Edits to a minibinder against DNA polymerase III subunit chi

The target was DNA polymerase III subunit chi, from Pseudomonadota.

Target sequence: MTEIFFYQLERSRLEEALPSLLEKTLAKGWRALVKADTPEALEALDEALWTYRDESFLPHGTSGAEEPVLLSLSDEAPNGAAAAFLTPGTEMDAEAMKGFERCVLLFDQAGTADARERWKALKAEGFDVTYWRQDARGRWEKAG

Starting binder sequence: MSEEDLEILRKVKGKARDHQRYDKSPQATKNLIEFLEEEKKKTSDPRALKVINLALERLRARQ

Here is the predicted structure of the unmutated complex.
């Protein structure tokens, strides 16, 4: 059964929060799809994943089945991703979500109302849904 | 980690990014592997070596 995680970006920008989540995903032995809203957002995320920490290497690309982290504008995961990361502004229907072990829906303040409605709809469809927030020190913790 | 090691890693990642974006041909891949092996000789820092080895593993898995 696909797990749905809602991650509220309050104290971190997407580019600050995403690398550690992807590192944890790869450490599980999973591959990831990262869906971006626009080509500009995709390019910015690509660059951020190269530069977020000088002493880290997060293997990723924007095309190809060989990349452990695939950045894309689409729902397709030719790299065999078990996890899909839906960045702010992106959508994925419930049928496509079922193709993943986990879908991580990241949203910011502007997306809060939409995220609340999506949370209710996915929960009503019987998905296993968890809500995550950052505490005062920026650590992620369950909130619902 | 020294500033010299950080400069090595920035160069390694810049070359890896350019390879991924612009030219993944077999010859370009061979050239990048050779470059990475030479950069590896310039450091003894375990964290820098880890990054270079991950970059090499990624390239060699594609062959």
């Amino acid at each position: 059964m696909t797990e749905i995680f809602f991650y509220q970006l309050e104290r971190s920008r997407l580019e600050e929060a995403l690398p550690s989540l992807l590192e944890k995903t790869l450490a599980k032995g999973w591959r990831a799809l990262v869906k971006a809203d626009t080509p500009e957002a995709l390019e910015a995320l690509d660059e951020a994943l190269w530069t977020y920490r000088d002493e880290s290497f997060l293997p990723h690309g924007t095309s190809g089945a060989e990349e452990p982290v695939l950045l894309s504008l689409s729902d397709e995961a030719p790299n065999g991703a078990a996890a899909a990361f839906l960045t702010p502004g992106t959508e994925m229907d419930a049928e496509a979500m079922k193709g993943f072990e986990r879908c991580v829906l990241l949203f910011d303040q502007a997306g809060t109302a939409d995220a609340r409605e999506r949370w209710k709809a996915l929960k009503a469809e019987g998905f296993d849904v968890t809500y995550w927030r950052q505490d005062a020190r920026g650590r992620w913790e369950k909130a619902g | 980690m020294s500033e010299e090691d950080l400069e090595i890693l920035r160069k390694v990642k810049g070359k890896a990014r350019d390879h991924q974006r612009y030219d993944k041909s077999p010859q370009a891949t061979k050239n990048l592997i050779e470059f990475l092996e030479e950069e590896k000789k310039k450091t003894s820092d375990p964290r820098a070596l880890k990054v270079i080895n991950l970059a090499l593993e990624r390239l060699r898995a594609r062959q």

Nothing here was measured experimentally; all structures and binding effects were computed predictions.

Round 1 tried K30A on the starting design, the first reference, and predicted binding stayed about level. Lys30, in the binder's second helix, had no lasting contact with the target, and neither did alanine, which probably explained the lack of effect. The edit was not kept.

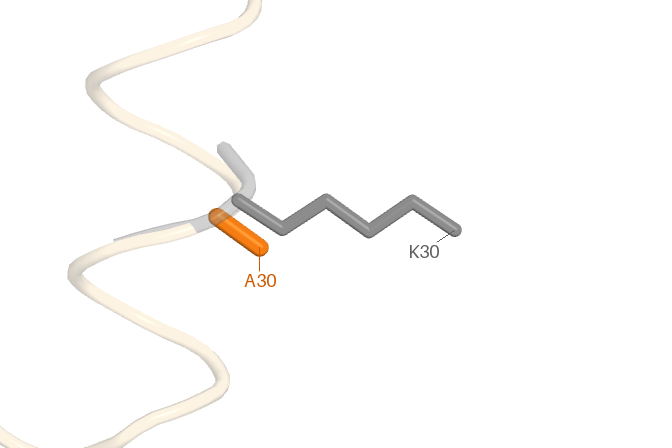
K30A, with the old side chain in gray and the new one in orange; target residues, blue in close-ups, are too distant to appear here. In every panel, a dashed line is a polar contact in that particular model; a bond that most other predictions lack is treated as absent in the text.

Round 2 made Q20S, and the modelled interaction got stronger. Gln20, in the binder's first helix, had rested against target Gly61, whereas serine only brushed target Trp50, His60 and Gly61. Nearby, binder Lys24 gained a hydrogen bond to the backbone of target Ser63 and a salt bridge with target Glu67. The shorter side chain may have let the binder settle better against this target loop. This design became the reference.

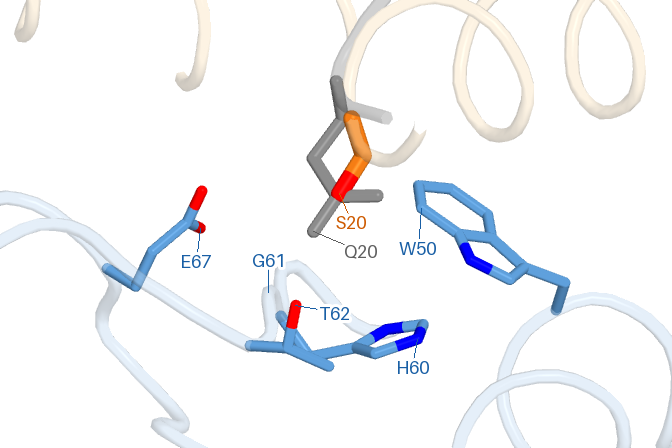
Q20S, shown with target Trp50, His60, Gly61, Thr62 and Glu67.

With V51D in round 3, computed binding went down sharply. Val51, in the binder's third helix, had lain against target Glu55, Ser56 and Phe57. The variant could not be placed reliably on the target, so its contacts were unknown. Aspartate plausibly suffered from bringing a negative charge next to both an aromatic ring and an acidic loop. Val51 stayed.

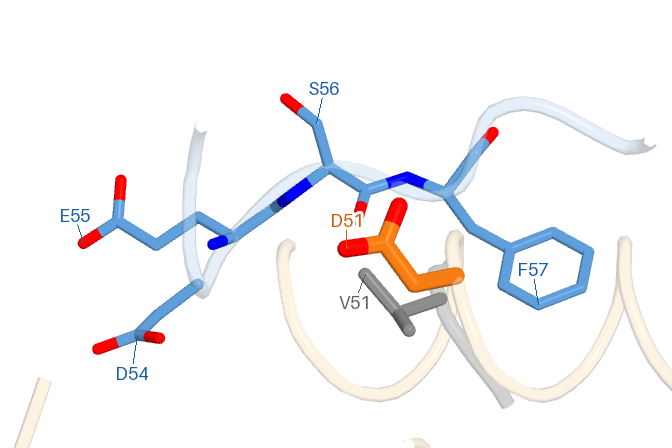
V51D laid onto the reference pose, beside target Asp54, Glu55, Ser56 and Phe57.

Round 4 tested K13Q, which made the design far less likely to bind, by the model. From the first helix, binder Lys13 had hydrogen-bonded to the backbone of target Trp50, Arg53, Asp54 and Ser56 while leaning on Asp54 and Phe57. No dependable complex emerged with glutamine. Lysine's charged tip suits a cluster of backbone carbonyl oxygens, and a shorter, neutral amide probably could not replace it. The edit was dropped.

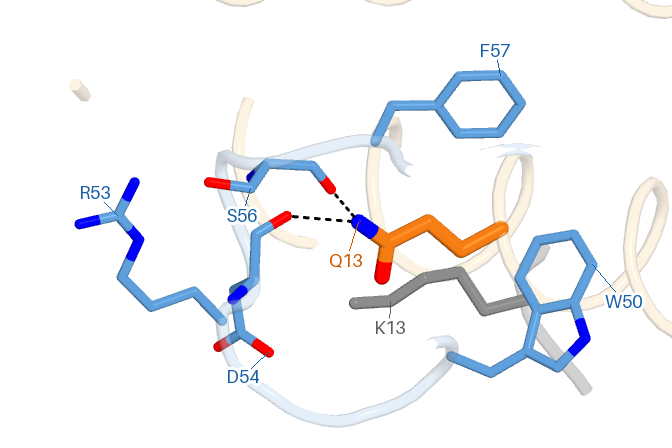
K13Q among target Trp50, Arg53, Asp54, Ser56 and Phe57.

In round 5, S20Y gave much weaker predicted binding. Binder Ser20 had only grazed target Trp50, His60 and Gly61, and with tyrosine the binder's placement became uncertain. Together with serine's advantage over glutamine, this suggested that there was little room between the first helix and the target loop. The reference kept serine.

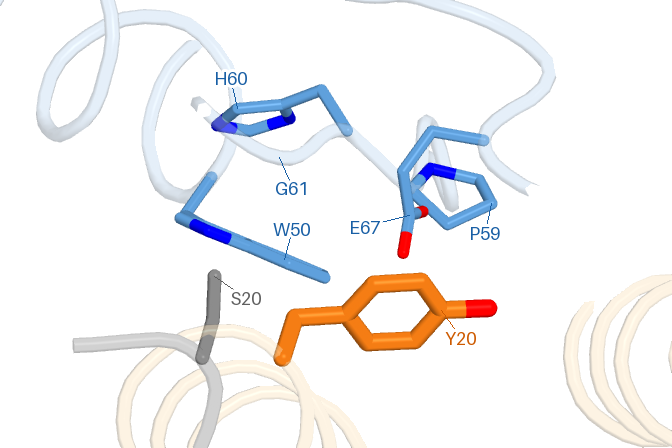
S20Y near target Trp50, Pro59, His60, Gly61 and Glu67.

The predicted effect of R21N, in round 6, was strongly negative. Arg21, in the binder's first helix, had formed salt bridges with Asp46 and Glu47 on a target helix. Asparagine, shorter and uncharged, scarcely reached Asp46. Binder Arg17 picked up some packing against target Glu47, but that apparently did not make up for the lost charge pairing. Arg21 was retained.

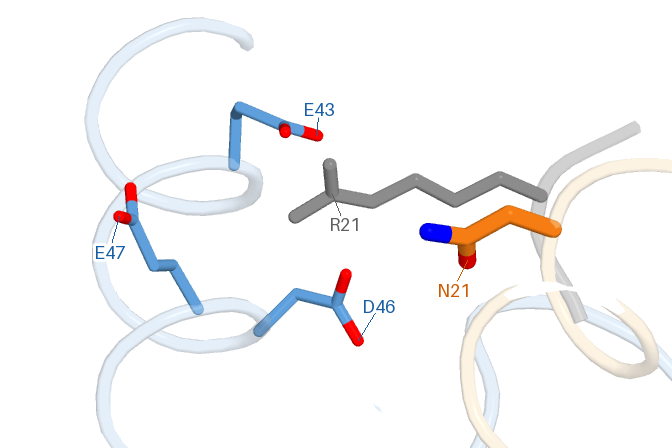
R21N facing target Glu43, Asp46 and Glu47.

Round 7 introduced L54A, with little change in computed binding. Leu54, in the binder's third helix, had touched target Phe57, and alanine still did. The full bulk of leucine therefore seemed unnecessary for this contact. The reference was unchanged.

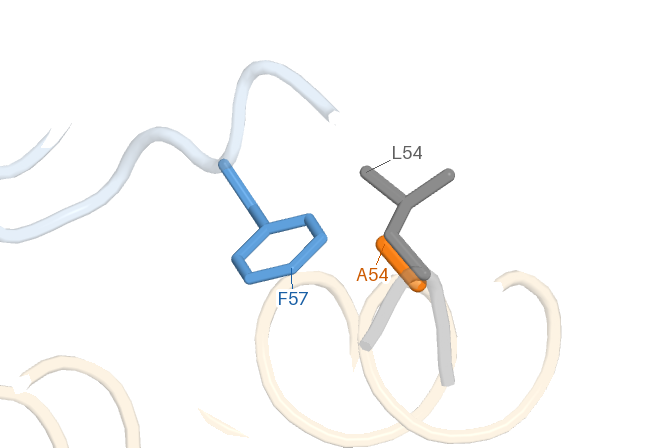
L54A next to target Phe57.

After K24Y in round 8, the modelled interaction got weaker. Lys24, in the loop after the binder's first helix, had bonded to the backbone of target Ser63 and paired with target Glu67. Tyrosine found no stable partner. Binder Leu6 also lost its packing against target Asp54, as did binder Lys13 against target Asp54 and Phe57. A flexible, positive side chain appeared to suit this polar patch better than a ring, and the edit was discarded.

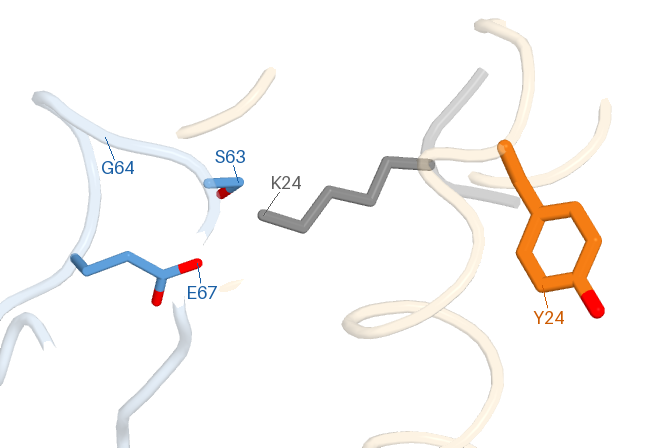
K24Y with target Ser63, Gly64 and Glu67.

Round 9 combined K24G, L54Y and R58K, and predicted binding was far weaker. In the reference, binder Lys24 engaged target Ser63 and Glu67, and binder Leu54 touched target Phe57. Arg58, in the binder's third helix, lay along target Phe57 and Pro59 and formed a salt bridge with Glu67. The variant had no reliable bound arrangement. Lost polar contacts, crowding by tyrosine or lysine's shorter reach could each have contributed, but their effects could not be separated. None was kept.

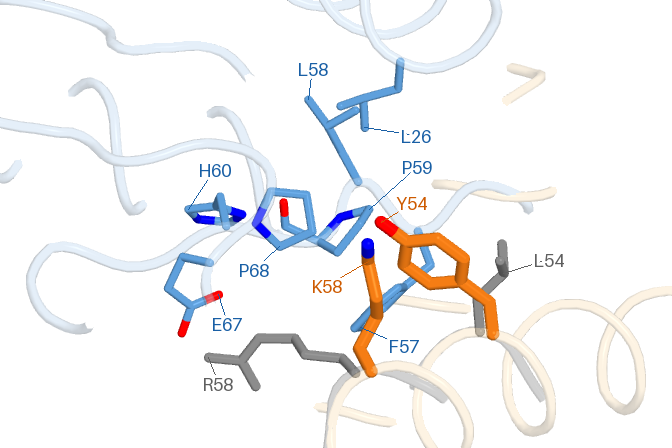
R58K and L54Y laid onto the reference pose, with target residues including Phe57, Pro59, His60 and Glu67.

Round 10 tried L54V, and computed binding went down. Valine kept the contact that binder Leu54 had made with target Phe57 and added one with Pro59, while binder Val51 lost its packing against target Glu55. Since alanine had been tolerated, smaller size alone was an unlikely cause. Valine's branching close to the backbone may have fitted this helix less well, though the contacts gave no clear explanation. Leu54 stayed.

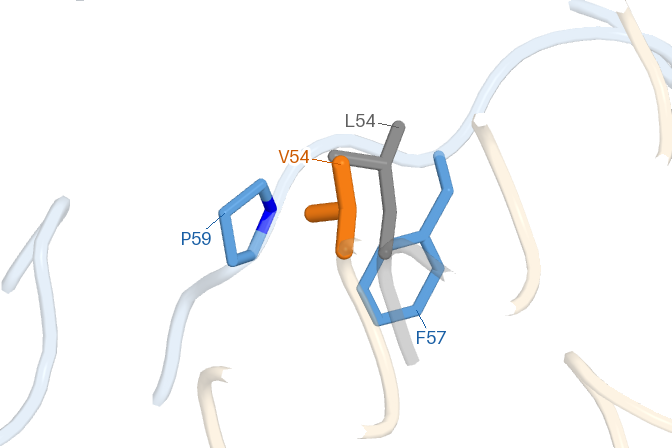
L54V beside target Phe57 and Pro59.

L9F, in round 11, had a large negative predicted effect. Leu9, in the binder's first helix, had made only glancing contact with target Asp54 and Glu55, and the phenylalanine variant could not be positioned with confidence. Light contact need not mean spare room: a rigid ring may have crowded the target loop or disturbed the binder's own helix packing. The edit was set aside.

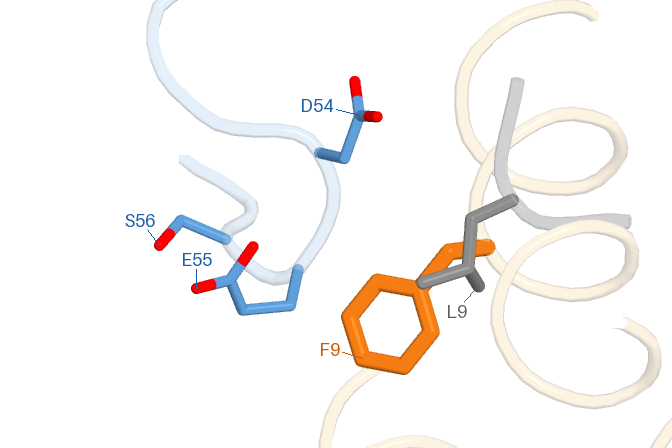
L9F near target Asp54, Glu55 and Ser56.

Round 12 brought together S20Q, A55F and R58K, and the modelled interaction got much weaker. These edits reversed the earlier gain at binder position 20, put a large ring where binder Ala55 had met target Phe57, and shortened the side chain that had spanned target Phe57, Pro59 and Glu67. No trustworthy complex was obtained. R58K had also been part of round 9, but without a test on its own it could not be assigned the blame. The reference stood.

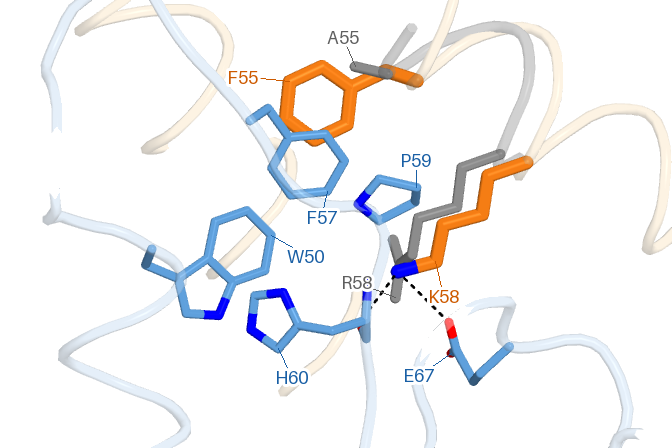
R58K and A55F with target Trp50, Phe57, Pro59, His60 and Glu67.

In round 13, R58W made predicted binding much stronger. Like binder Arg58, tryptophan lay against target Phe57 and Pro59, but it also reached target Trp50 and replaced the salt bridge to Glu67 with a hydrogen bond. The broad indole probably covered this nonpolar patch better while still offering a hydrogen-bond donor. The gain came despite the loss of binder Lys24's salt bridge with target Glu67, and of packing by binder Val51 and Arg62 against target Phe57 and Glu66, respectively. This design became the reference.

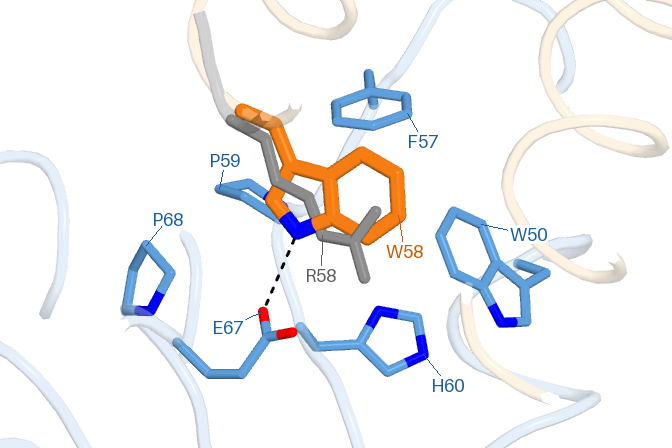
R58W among target Trp50, Phe57, Pro59, His60, Glu67 and Pro68.

Round 14 tested V51A, and the predicted effect was roughly neutral. Binder Val51 had rested on target Glu55 and Ser56, whereas alanine just skimmed Glu55 and Phe57. Binder Leu6 and Leu9 gained contact with target Glu55, and binder Lys13 gained a hydrogen bond to the backbone of target Trp50, while binder Lys24 lost its bond to the backbone of target Ser63. These shifts may have cancelled out. The edit was not adopted in this round.

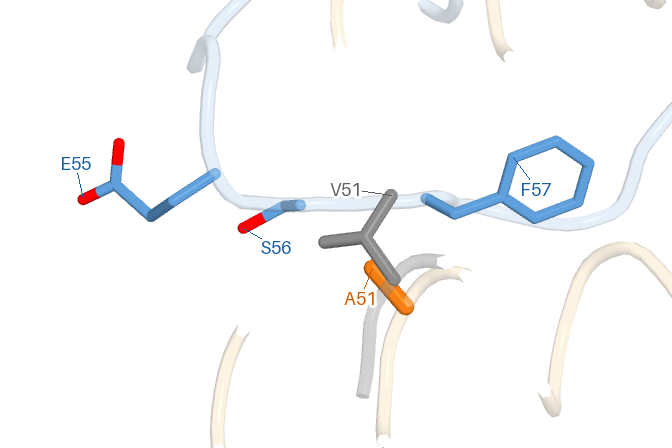
V51A beside target Glu55, Ser56 and Phe57.

With K40R in round 15, computed binding held about steady. Neither lysine nor arginine at this position in the binder's second helix made a persistent target contact, and the charge was preserved, so there was apparently little to gain or lose. Lys40 stayed.

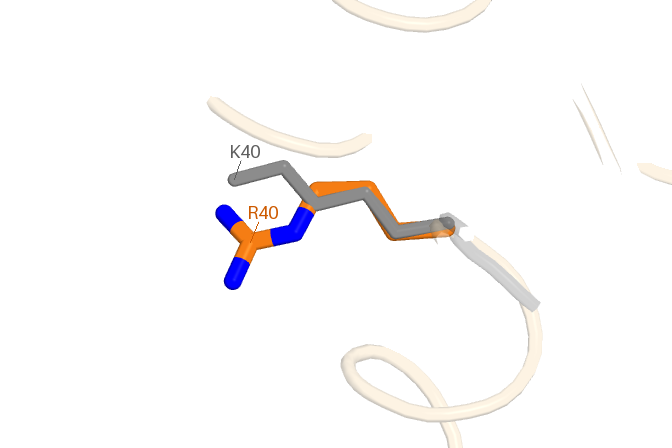
K40R, with no target residue near enough to be drawn.

Round 16 joined V51A, L54V and R62K, and the design was more likely to bind, by the model. Near the binder's C terminus, Arg62 had paired with target Glu67; lysine formed salt bridges with both Glu66 and Glu67 and also lay against Glu66. Binder Val54 added target Pro59 to the existing Phe57 contact, and binder Ala51 lightly touched target Glu55 and Phe57. Elsewhere, binder Leu9, Val12 and Lys13 gained contacts with target Glu55, Phe57 and the Trp50 backbone, respectively, while binder Lys24 lost its bond to the target's Ser63 backbone.

On its own, V51A had been neutral, and L54V had been unfavorable before Trp58 was present. Lys62 was thus a plausible contributor, but it was never tested alone, and valine may have behaved differently among its new neighbors. All three edits entered the reference.

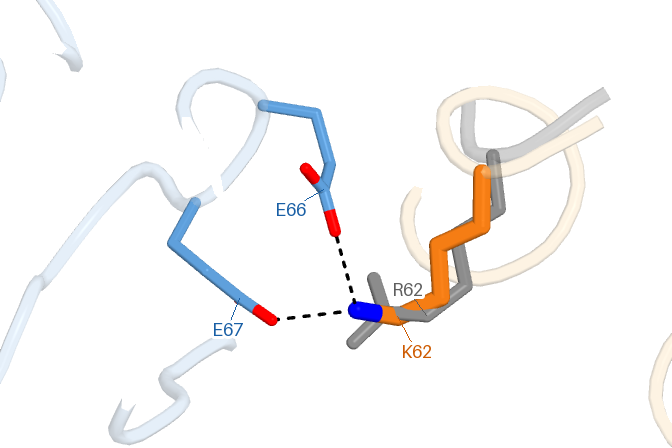
R62K facing target Glu66 and Glu67.

Round 17 made A55I, and predicted binding was weaker. Both alanine and isoleucine at this position in the binder's third helix touched target Phe57. However, binder Val12 lost its contact with that ring, and binder Lys13 no longer lay against target Asp54 or Phe57. The larger side chain may have nudged the target loop away from the first helix. Ala55 was retained.

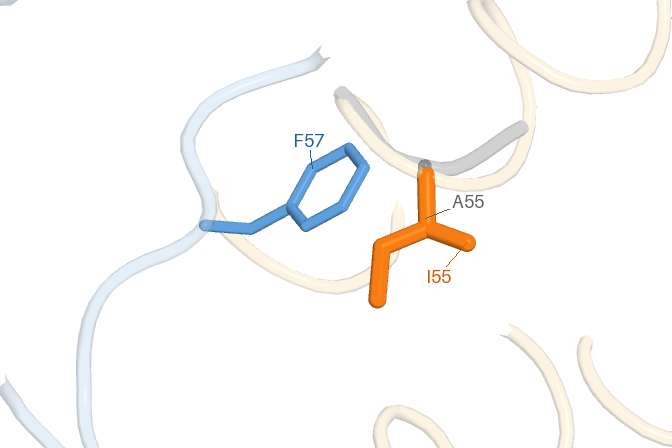
A55I next to target Phe57.

V12I, in round 18, left the modelled interaction essentially unchanged. Val12, in the binder's first helix, had rested against target Phe57, and isoleucine did likewise, its extra carbon apparently adding nothing useful. The edit was not kept.

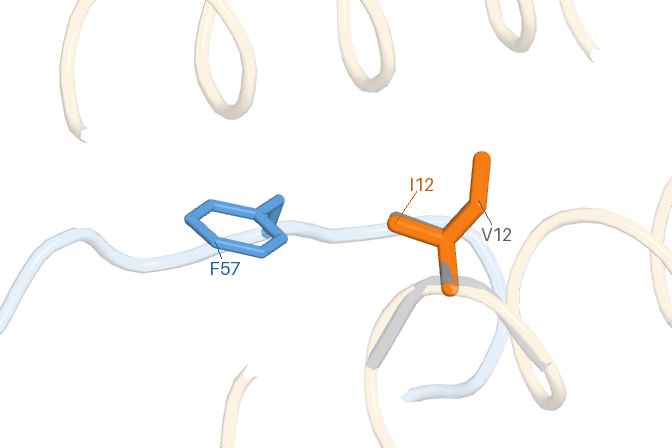
V12I alongside target Phe57.

The best design overall was the reference from round 16, which carried Q20S, V51A, L54V, R58W and R62K. Its predicted binding was much stronger than that of the starting design, and its interface was modelled with confidence.

Final binder sequence: MSEEDLEILRKVKGKARDHSRYDKSPQATKNLIEFLEEEKKKTSDPRALKAINVALEWLRAKQ

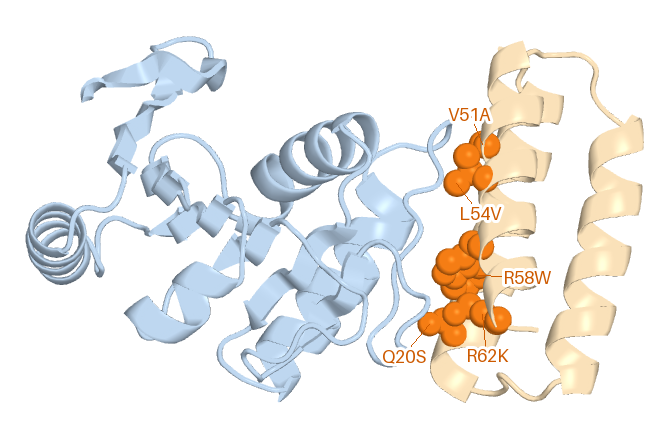
The whole final complex, with the target in pale blue, the binder in pale orange and side chains that differ from the start as orange spheres.

Taken together, the predictions favored a binder that covered the target's nonpolar patch of Trp50, Phe57 and Pro59 and met the surrounding acidic residues with positive charge. Tryptophan at binder position 58 gave the clearest gain, combining broad packing with a hydrogen bond to target Glu67. The main polar anchors appeared to be binder Lys13, which held the target backbone between Trp50 and Ser56, and binder Arg21, which paired with target Asp46 and Glu47. Lysine was preferred over tyrosine at binder position 24, and binder Lys62, facing target Glu66 and Glu67, belonged to a favorable combination. Binder Arg10 and Arg17 paired with target Asp54 and Glu47, respectively, but were never edited.

Around these anchors, the predictions favored modest side chains on the binder: serine at 20, alanine at 55, leucine at 9, valine or alanine at 51, and valine or isoleucine at 12. Position 54 accepted leucine or alanine, with valine faring well only alongside other edits. The changes to avoid, by the model, were aromatic rings at binder positions 9, 20 and 24, added bulk at 55, a negative charge at 51, and shorter, neutral replacements for Lys13 or Arg21.